Engineer: Which surface of the target does this binder cover? The target is an ArsR family transcriptional regulator from Euryarchaeota, and the design is a 64-residue minibinder.

Target sequence: MVEQQPDDLDLDAVFKALGHPIRREIIEQLADGPKSVSELADPHDVSLAAVSKHLRVLEDAGLLDIEEDGRVRRCHLDAAPLSDAFGWLTRYRVLWEDRFDALADHLENEDR

Starting binder: MSEEEIASLMVYVLVLYVSFQIKKGLASKEEMKKKFKQAMKVAKKLGSKEAQEYIEKPEKKYLS

Predicted starting complex, target first:
Amino acid sequence: MVEQQPDDLDLDAVFKALGHPIRREIIEQLADGPKSVSELADPHDVSLAAVSKHLRVLEDAGLLDIEEDGRVRRCHLDAAPLSDAFGWLTRYRVLWEDRFDALADHLENEDR
Amino acid sequence: MSEEEIASLMVYVLVLYVSFQIKKGLASKEEMKKKFKQAMKVAKKLGSKEAQEYIEKPEKKYLS
């Protein structure tokens, strides 16, 4: 038997992590490369403690990998949970395909 | 999850994952245009207002 975490828990954690605009901004910052906690905090009007809470939420979702480089903690984006969520959403999108087709037909008729 | 939550999650995941792939050179600009257009249709119809606003920012940055 392959030991795997339940898919619902992974998706719930990812959705929770992506539901806050500061956390989405942090992910965008990390997509440009690794950053220290203070570098991530600088552009936001929140305390370092508040940023640390956001980082814990991202870490719990598996989106953050923290590397210690001497006295500095550097945060790296781990895109694996995004890839997993994208795969799940691709399968879910099949269930919505008739709604998607209806919207496309509407737009084509309006353009004529 | 509700339909709105799923649609919003789809937008957030698509924007962030696609942006990451573009920055790493793993996806073509043309393929990404198609995916952003699909996400915009879903966001406009089903997603939250916040998700609708979120997709507009990277579309301008990566698809112009």

Analyst: It covers a mostly helical surface, where hydrophobic target residues such as Phe15, Leu18, Leu82, Phe86 and Leu89 lie beside the charged Arg24 and Glu28. The binder lays its first helix across this surface, with help from its second and third. All structures and outcomes here come from a computer model's assessment of the interface, with nothing measured in a laboratory.

Engineer: The first trial is p.Leu9Glu/p.Lys35Tyr/p.Pro58Met, a swap in each binder helix. What happens?

Analyst: Originally, binder Leu9 rests on target Phe15, Lys35 grazes target Phe86, and Pro58 has no lasting partner. The combination is favored by the calculation and becomes the template, the design on which further swaps are made. Glu9 stays on Phe15, Tyr35 settles against Phe86, and Met58 reaches target Glu28. The binder also shifts, bringing its Met10 against target Trp88 and Trp96. Added packing may help, but this trial cannot credit any single swap.

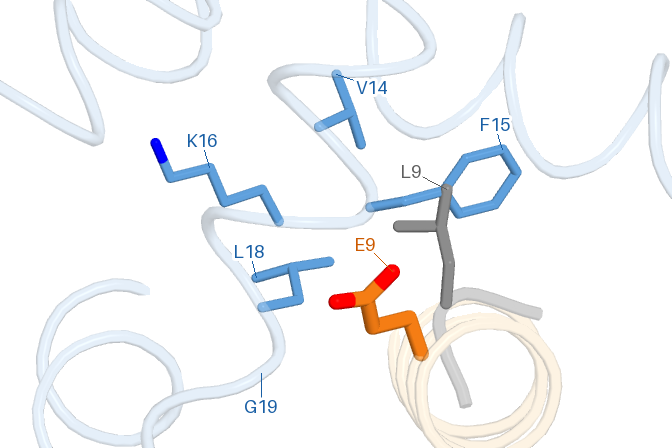
The p.Leu9Glu swap, with the old side chain gray, the new one orange, and target residues including Phe15 and Lys16 blue. Here and below, any dashes link polar atoms that lie close in one sampled model; the text goes by what most predictions agree on, which may be fewer bonds.

Engineer: What about p.Tyr35His?

Analyst: Binder Tyr35, in the second helix, lies against target Phe86. Histidine is inferior by the score, so tyrosine stays. His35 still meets Phe86, but the pose moves and binder Tyr12 loses target Gly19. The smaller, more polar ring is probably a poorer partner for phenylalanine.

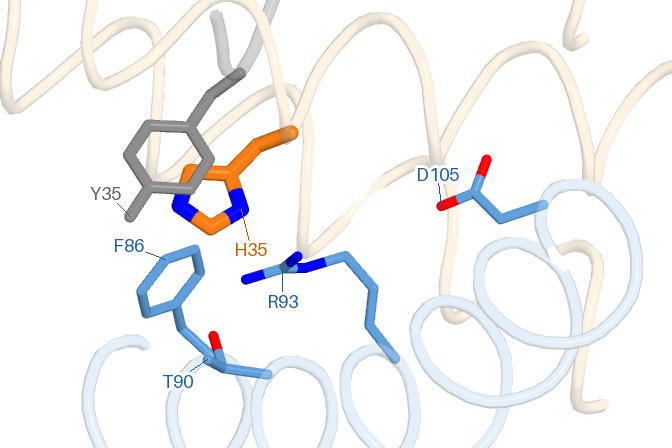
The p.Tyr35His swap beside target Phe86, Thr90 and Arg93.

Engineer: How does p.Val13Ala fare?

Analyst: Val13, midway along the binder's first helix, touches target Phe15, Ala85 and Leu89. Alanine is favored by the calculation and joins the template. It keeps only Phe15, yet binder Tyr35, Gln38 and Leu46 gain contacts with target Thr90, Arg93 and Leu103, respectively. A smaller side chain may let the second helix settle closer, and alanine also suits a helix better than valine does.

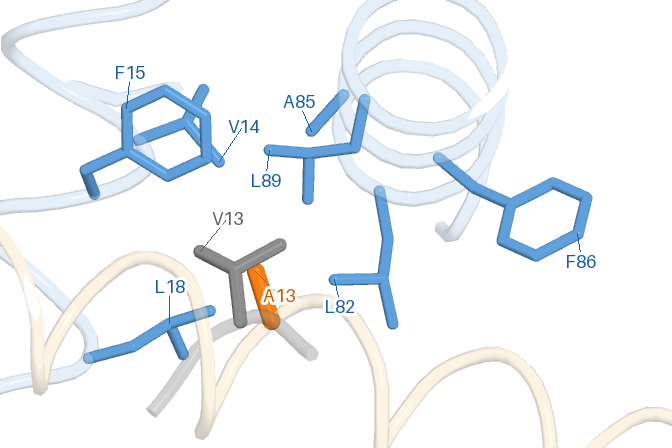
The p.Val13Ala swap among target Phe15, Ala85 and Leu89.

Engineer: And p.Ala13Gly, at the same position?

Analyst: The methyl group of binder Ala13 sits on target Phe15. Removing it is strongly disfavored by the calculation, and alanine remains. Gly13 only brushes target Leu18 and Leu82, while binder Gln38 loses a hydrogen bond to target Glu97 and Leu46 leaves target Leu103. Glycine probably leaves a gap and loosens the helix, so the position seems to need a small side chain.

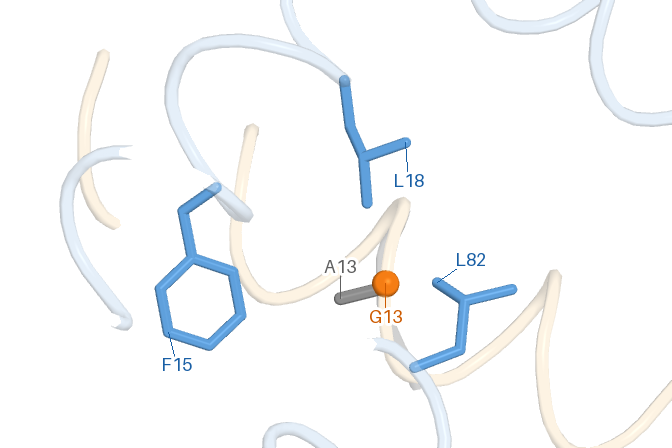
The p.Ala13Gly swap near target Phe15, Leu18 and Leu82.

Engineer: What does p.Met58Arg do?

Analyst: Met58, in the binder's third helix, leans on target Glu28. By the score, arginine is far inferior, and it is dropped. It does form salt bridges with target Glu25 and Glu28, but binder Phe20 loses Glu28 and Tyr12 loses target Gly19. Pairing charges means stripping water from them, and the bridges may not repay that cost and the disturbed packing.

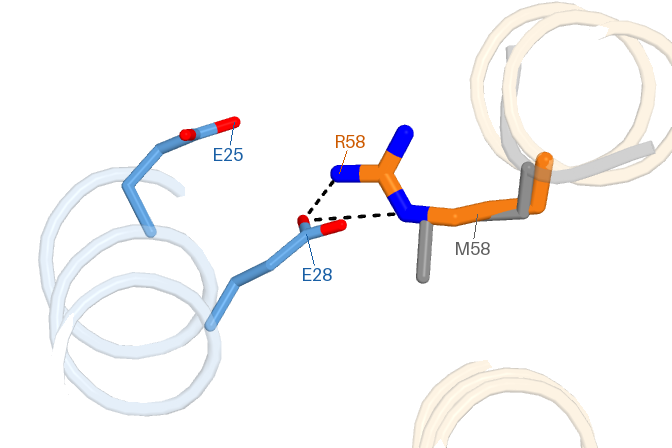
The p.Met58Arg swap with target Glu25 and Glu28.

Engineer: What comes of p.Tyr12Leu/p.Ala13Gly/p.Leu16Ile?

Analyst: In the binder's first helix, Tyr12 covers target Leu18, Gly19 and Arg24, Ala13 meets target Phe15, and Leu16 touches target Leu18 and Leu82. The set is heavily disfavored by the calculation and discarded. The binder cannot be placed reliably, so there are no new contacts to interpret. Gly13 is damaging alone, which leaves the effect of the other swaps unknown.

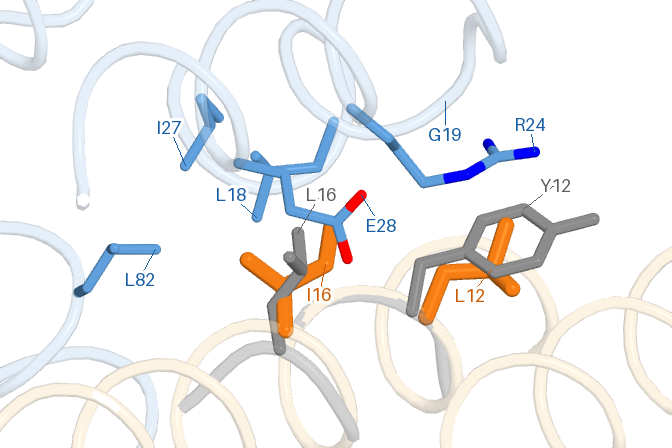
The p.Tyr12Leu/p.Leu16Ile swaps with target Leu18, Gly19, Arg24 and Leu82.

Engineer: How about p.Glu3Asp/p.Tyr35Gln?

Analyst: Binder Glu3 touches target Leu103, and Tyr35 spans target Phe86 and Thr90. This pair is inferior by the score, so the template stands. Asp3 keeps Leu103, whereas Gln35 has no persistent contact and binder Gln38 loses target Arg93. The missing aromatic ring is the likelier cause, though the swaps are not separated.

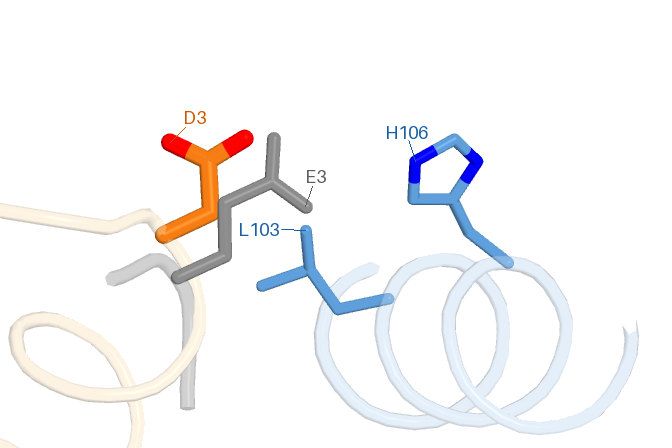
The p.Glu3Asp swap near target Leu103 and His106.

Engineer: What is the result of p.Met10Val/p.Leu16Asn/p.Lys57Arg?

Analyst: Binder Met10 nestles among target Phe15, Trp88, Leu89 and Phe100. Leu16 contacts target Leu18 and Leu82, and Lys57 forms salt bridges with target Glu25 and Glu28. The variant is far inferior by the score and is not kept. No dependable pose emerges. Shortening Met10 and putting a polar amide against leucines could each spoil hydrophobic packing, but the blame cannot be assigned.

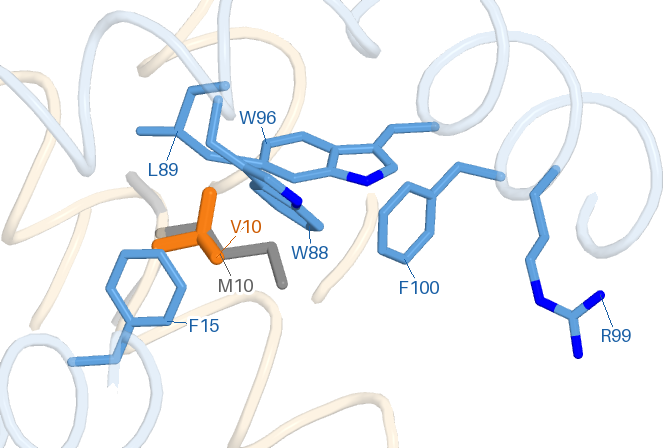
The p.Met10Val swap among target Phe15, Trp88, Leu89 and Phe100.

Engineer: And p.Ala7Ile?

Analyst: Ala7, early in the binder's first helix, touches target Phe100. Isoleucine is superior by the score and enters the template. It meets the same ring, perhaps covering it more fully with its larger hydrophobic side chain. The contacts alone do not explain the gain, since others disappear, including that of binder Met10 with Phe100.

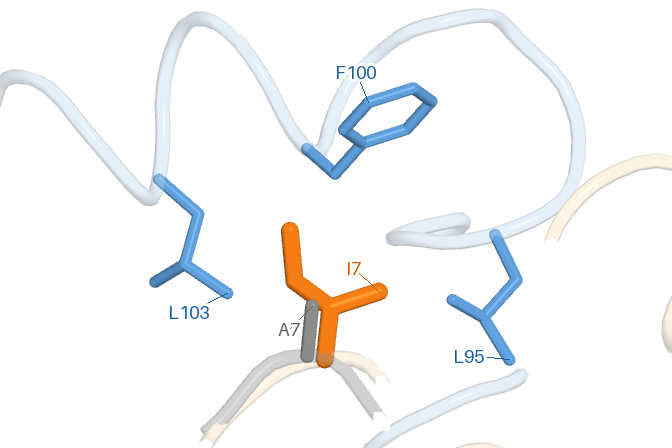
The p.Ala7Ile swap beside target Leu95, Phe100 and Leu103.

Engineer: What happens with p.Glu9Leu, which restores the starting residue?

Analyst: Binder Glu9 lies against target Phe15. The reversal is strongly disfavored by the calculation, so glutamate stays. Leu9 touches target Phe15 and Lys16, while binder Tyr12 loses target Gly19. Glutamate may fit because its carbon stem can rest on the ring while its charge complements the nearby lysine, although no salt bridge is seen. This trial isolates Glu9 as valuable in the present template.

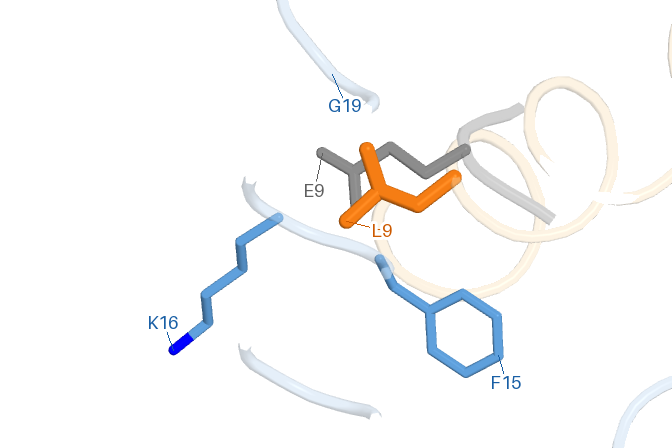
The p.Glu9Leu swap with target Phe15, Lys16 and Gly19.

Engineer: How does p.Met58Leu compare?

Analyst: Binder Met58 still rests on target Glu28. Leucine is disfavored by the calculation, and methionine is retained. Leu58 hardly reaches Glu28. Binder Tyr54 gains a hydrogen bond to that glutamate, but Tyr12 and Leu16 lose target Gly19 and Leu82, respectively. Taken with the arginine result, this suggests that a long, flexible, uncharged side chain suits the site.

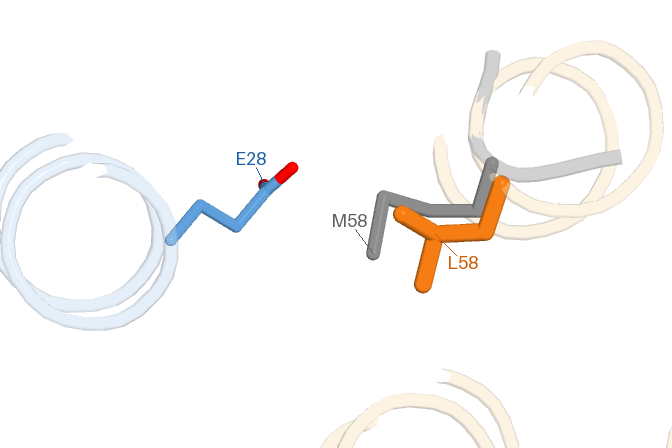
The p.Met58Leu swap beside target Glu28.

Engineer: What about p.Met10Ile/p.Tyr35Val?

Analyst: Binder Met10 contacts target Phe15, Trp88 and Leu89, and Tyr35 contacts target Phe86. By the score the pair is far inferior, leaving the template unchanged. The prediction gives no trustworthy placement. Both replacements branch next to the backbone and have less reach, which could undermine either hydrophobic patch or both.

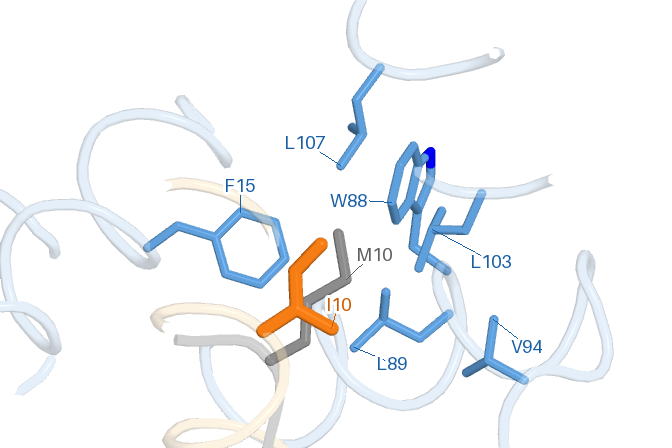
The p.Met10Ile swap among target Phe15, Trp88 and Leu89.

Engineer: And p.Tyr35Ile on its own?

Analyst: Binder Tyr35 again starts on target Phe86. Isoleucine is sharply disfavored by the calculation and set aside. It still touches Phe86, and binder Lys45 even gains a salt bridge to target Asp101, though Met1 loses target Lys16. Hydrophobicity alone seems insufficient here. Since histidine also falls short, tyrosine's broad ring may be what matters.

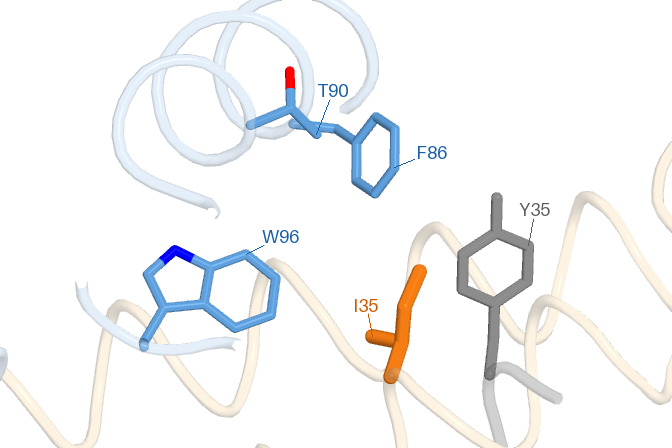
The p.Tyr35Ile swap with target Phe86, Thr90 and Trp96.

Engineer: What does p.Met1Gln/p.Lys33Arg do?

Analyst: Met1, in the binder's opening loop, touches target Lys16, while Lys33 in the second helix has no regular target partner. The pair is favored by the calculation and carried forward. Gln1 still touches Lys16, and Arg33 remains unengaged, so the contacts do not explain the gain or show which swap supplies it.

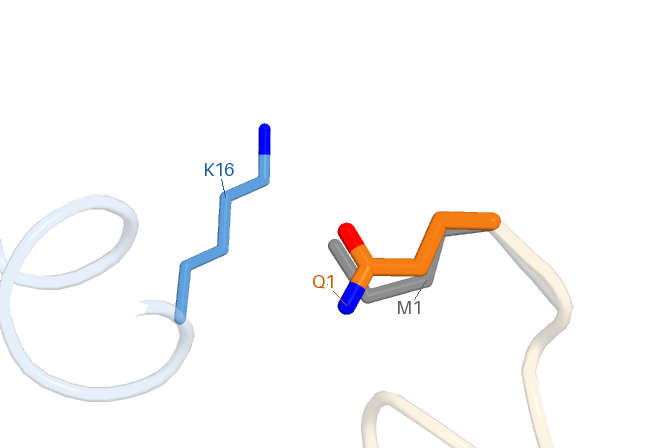
The p.Met1Gln swap near target Lys16, with the old binder laid onto the new pose.

Engineer: How does p.Tyr17His/p.Lys57Ser turn out?

Analyst: Tyr17, in the binder's first helix, lies across target Leu82, Ser83 and Phe86, and Lys57 in the third forms a salt bridge with target Glu28. The result is about level by the score, so neither swap is adopted. His17 keeps the same partners, while Ser57 loses the bridge. A smaller ring seems adequate here and the bridge dispensable, unless opposing effects cancel.

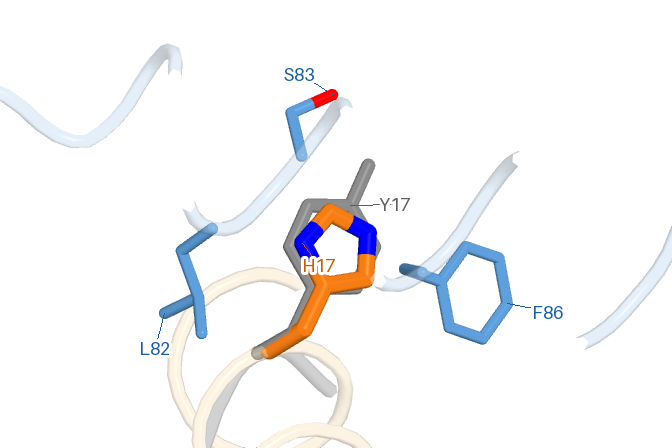
The p.Tyr17His swap against target Leu82, Ser83 and Phe86.

Engineer: And p.Leu16Val?

Analyst: Binder Leu16 sits among target Leu18, Ile27 and Leu82. Valine is neither clearly favored nor disfavored by the calculation, and leucine stays. Val16 touches target Arg24 and Leu82. Nearby, binder Phe20 trades target Ile27 and Leu82 for Ala79, and Tyr12 loses target Leu18. The patch appears able to repack around a smaller hydrophobic residue.

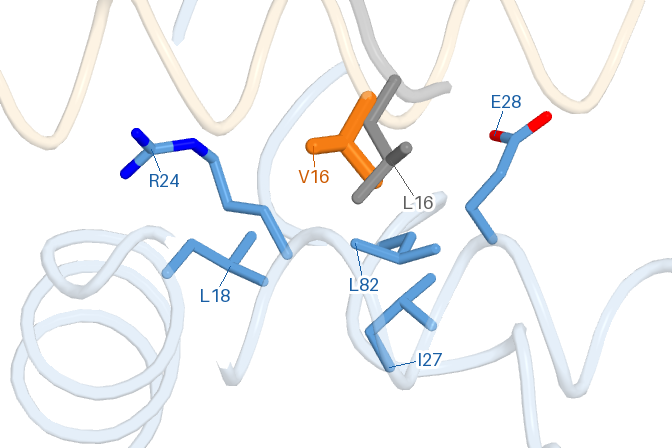
The p.Leu16Val swap among target Leu18, Arg24, Ile27 and Leu82.

Engineer: Which design is best overall?

Analyst: It is the template carrying p.Met1Gln/p.Ala7Ile/p.Leu9Glu/p.Val13Ala/p.Lys33Arg/p.Lys35Tyr/p.Pro58Met. It is far superior to the start by the score, and its interface is predicted with confidence, though real binding is unknown.

Final binder: QSEEEIISEMVYALVLYVSFQIKKGLASKEEMRKYFKQAMKVAKKLGSKEAQEYIEKMEKKYLS

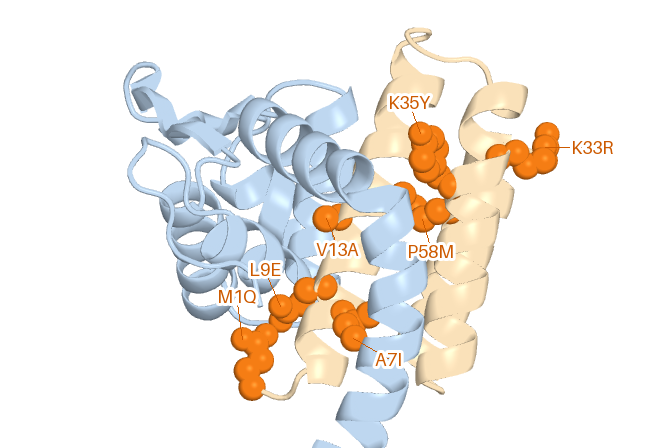
The whole final complex, with the target pale blue, the binder pale orange, and side chains that differ from the start as orange spheres.

Engineer: What does this target want from a binder?

Analyst: The predictions favor a largely hydrophobic face on the first helix. Binder Ile7 covers target Phe100 and Leu103, and Met10 reaches target Phe15, Trp88 and Leu89. Binder Tyr12, Leu16, Tyr17 and Phe20 spread over the patch around target Leu18, Ile27 and Leu82. Beside target Phe15, the preference is for glutamate at binder position 9 and a small alanine at 13. The other helices supply a broad aromatic ring at 35 for target Phe86 and a flexible, neutral methionine at 58 for target Glu28. Binder Lys23 and Glu50 add salt bridges to target Asp32 and Arg24, though no trial tests them.

The predictions tolerate valine at 16, and histidine at 17 together with serine at 57. They disfavor leucine at 9, glycine or valine at 13, histidine or isoleucine at 35, and arginine or leucine at 58. Replacing Met10 or Tyr12, or making position 16 polar, looks risky, but that evidence comes only from combined swaps. On this surface, the predictions favor a side chain that fits over one that merely adds hydrophobicity or a salt bridge.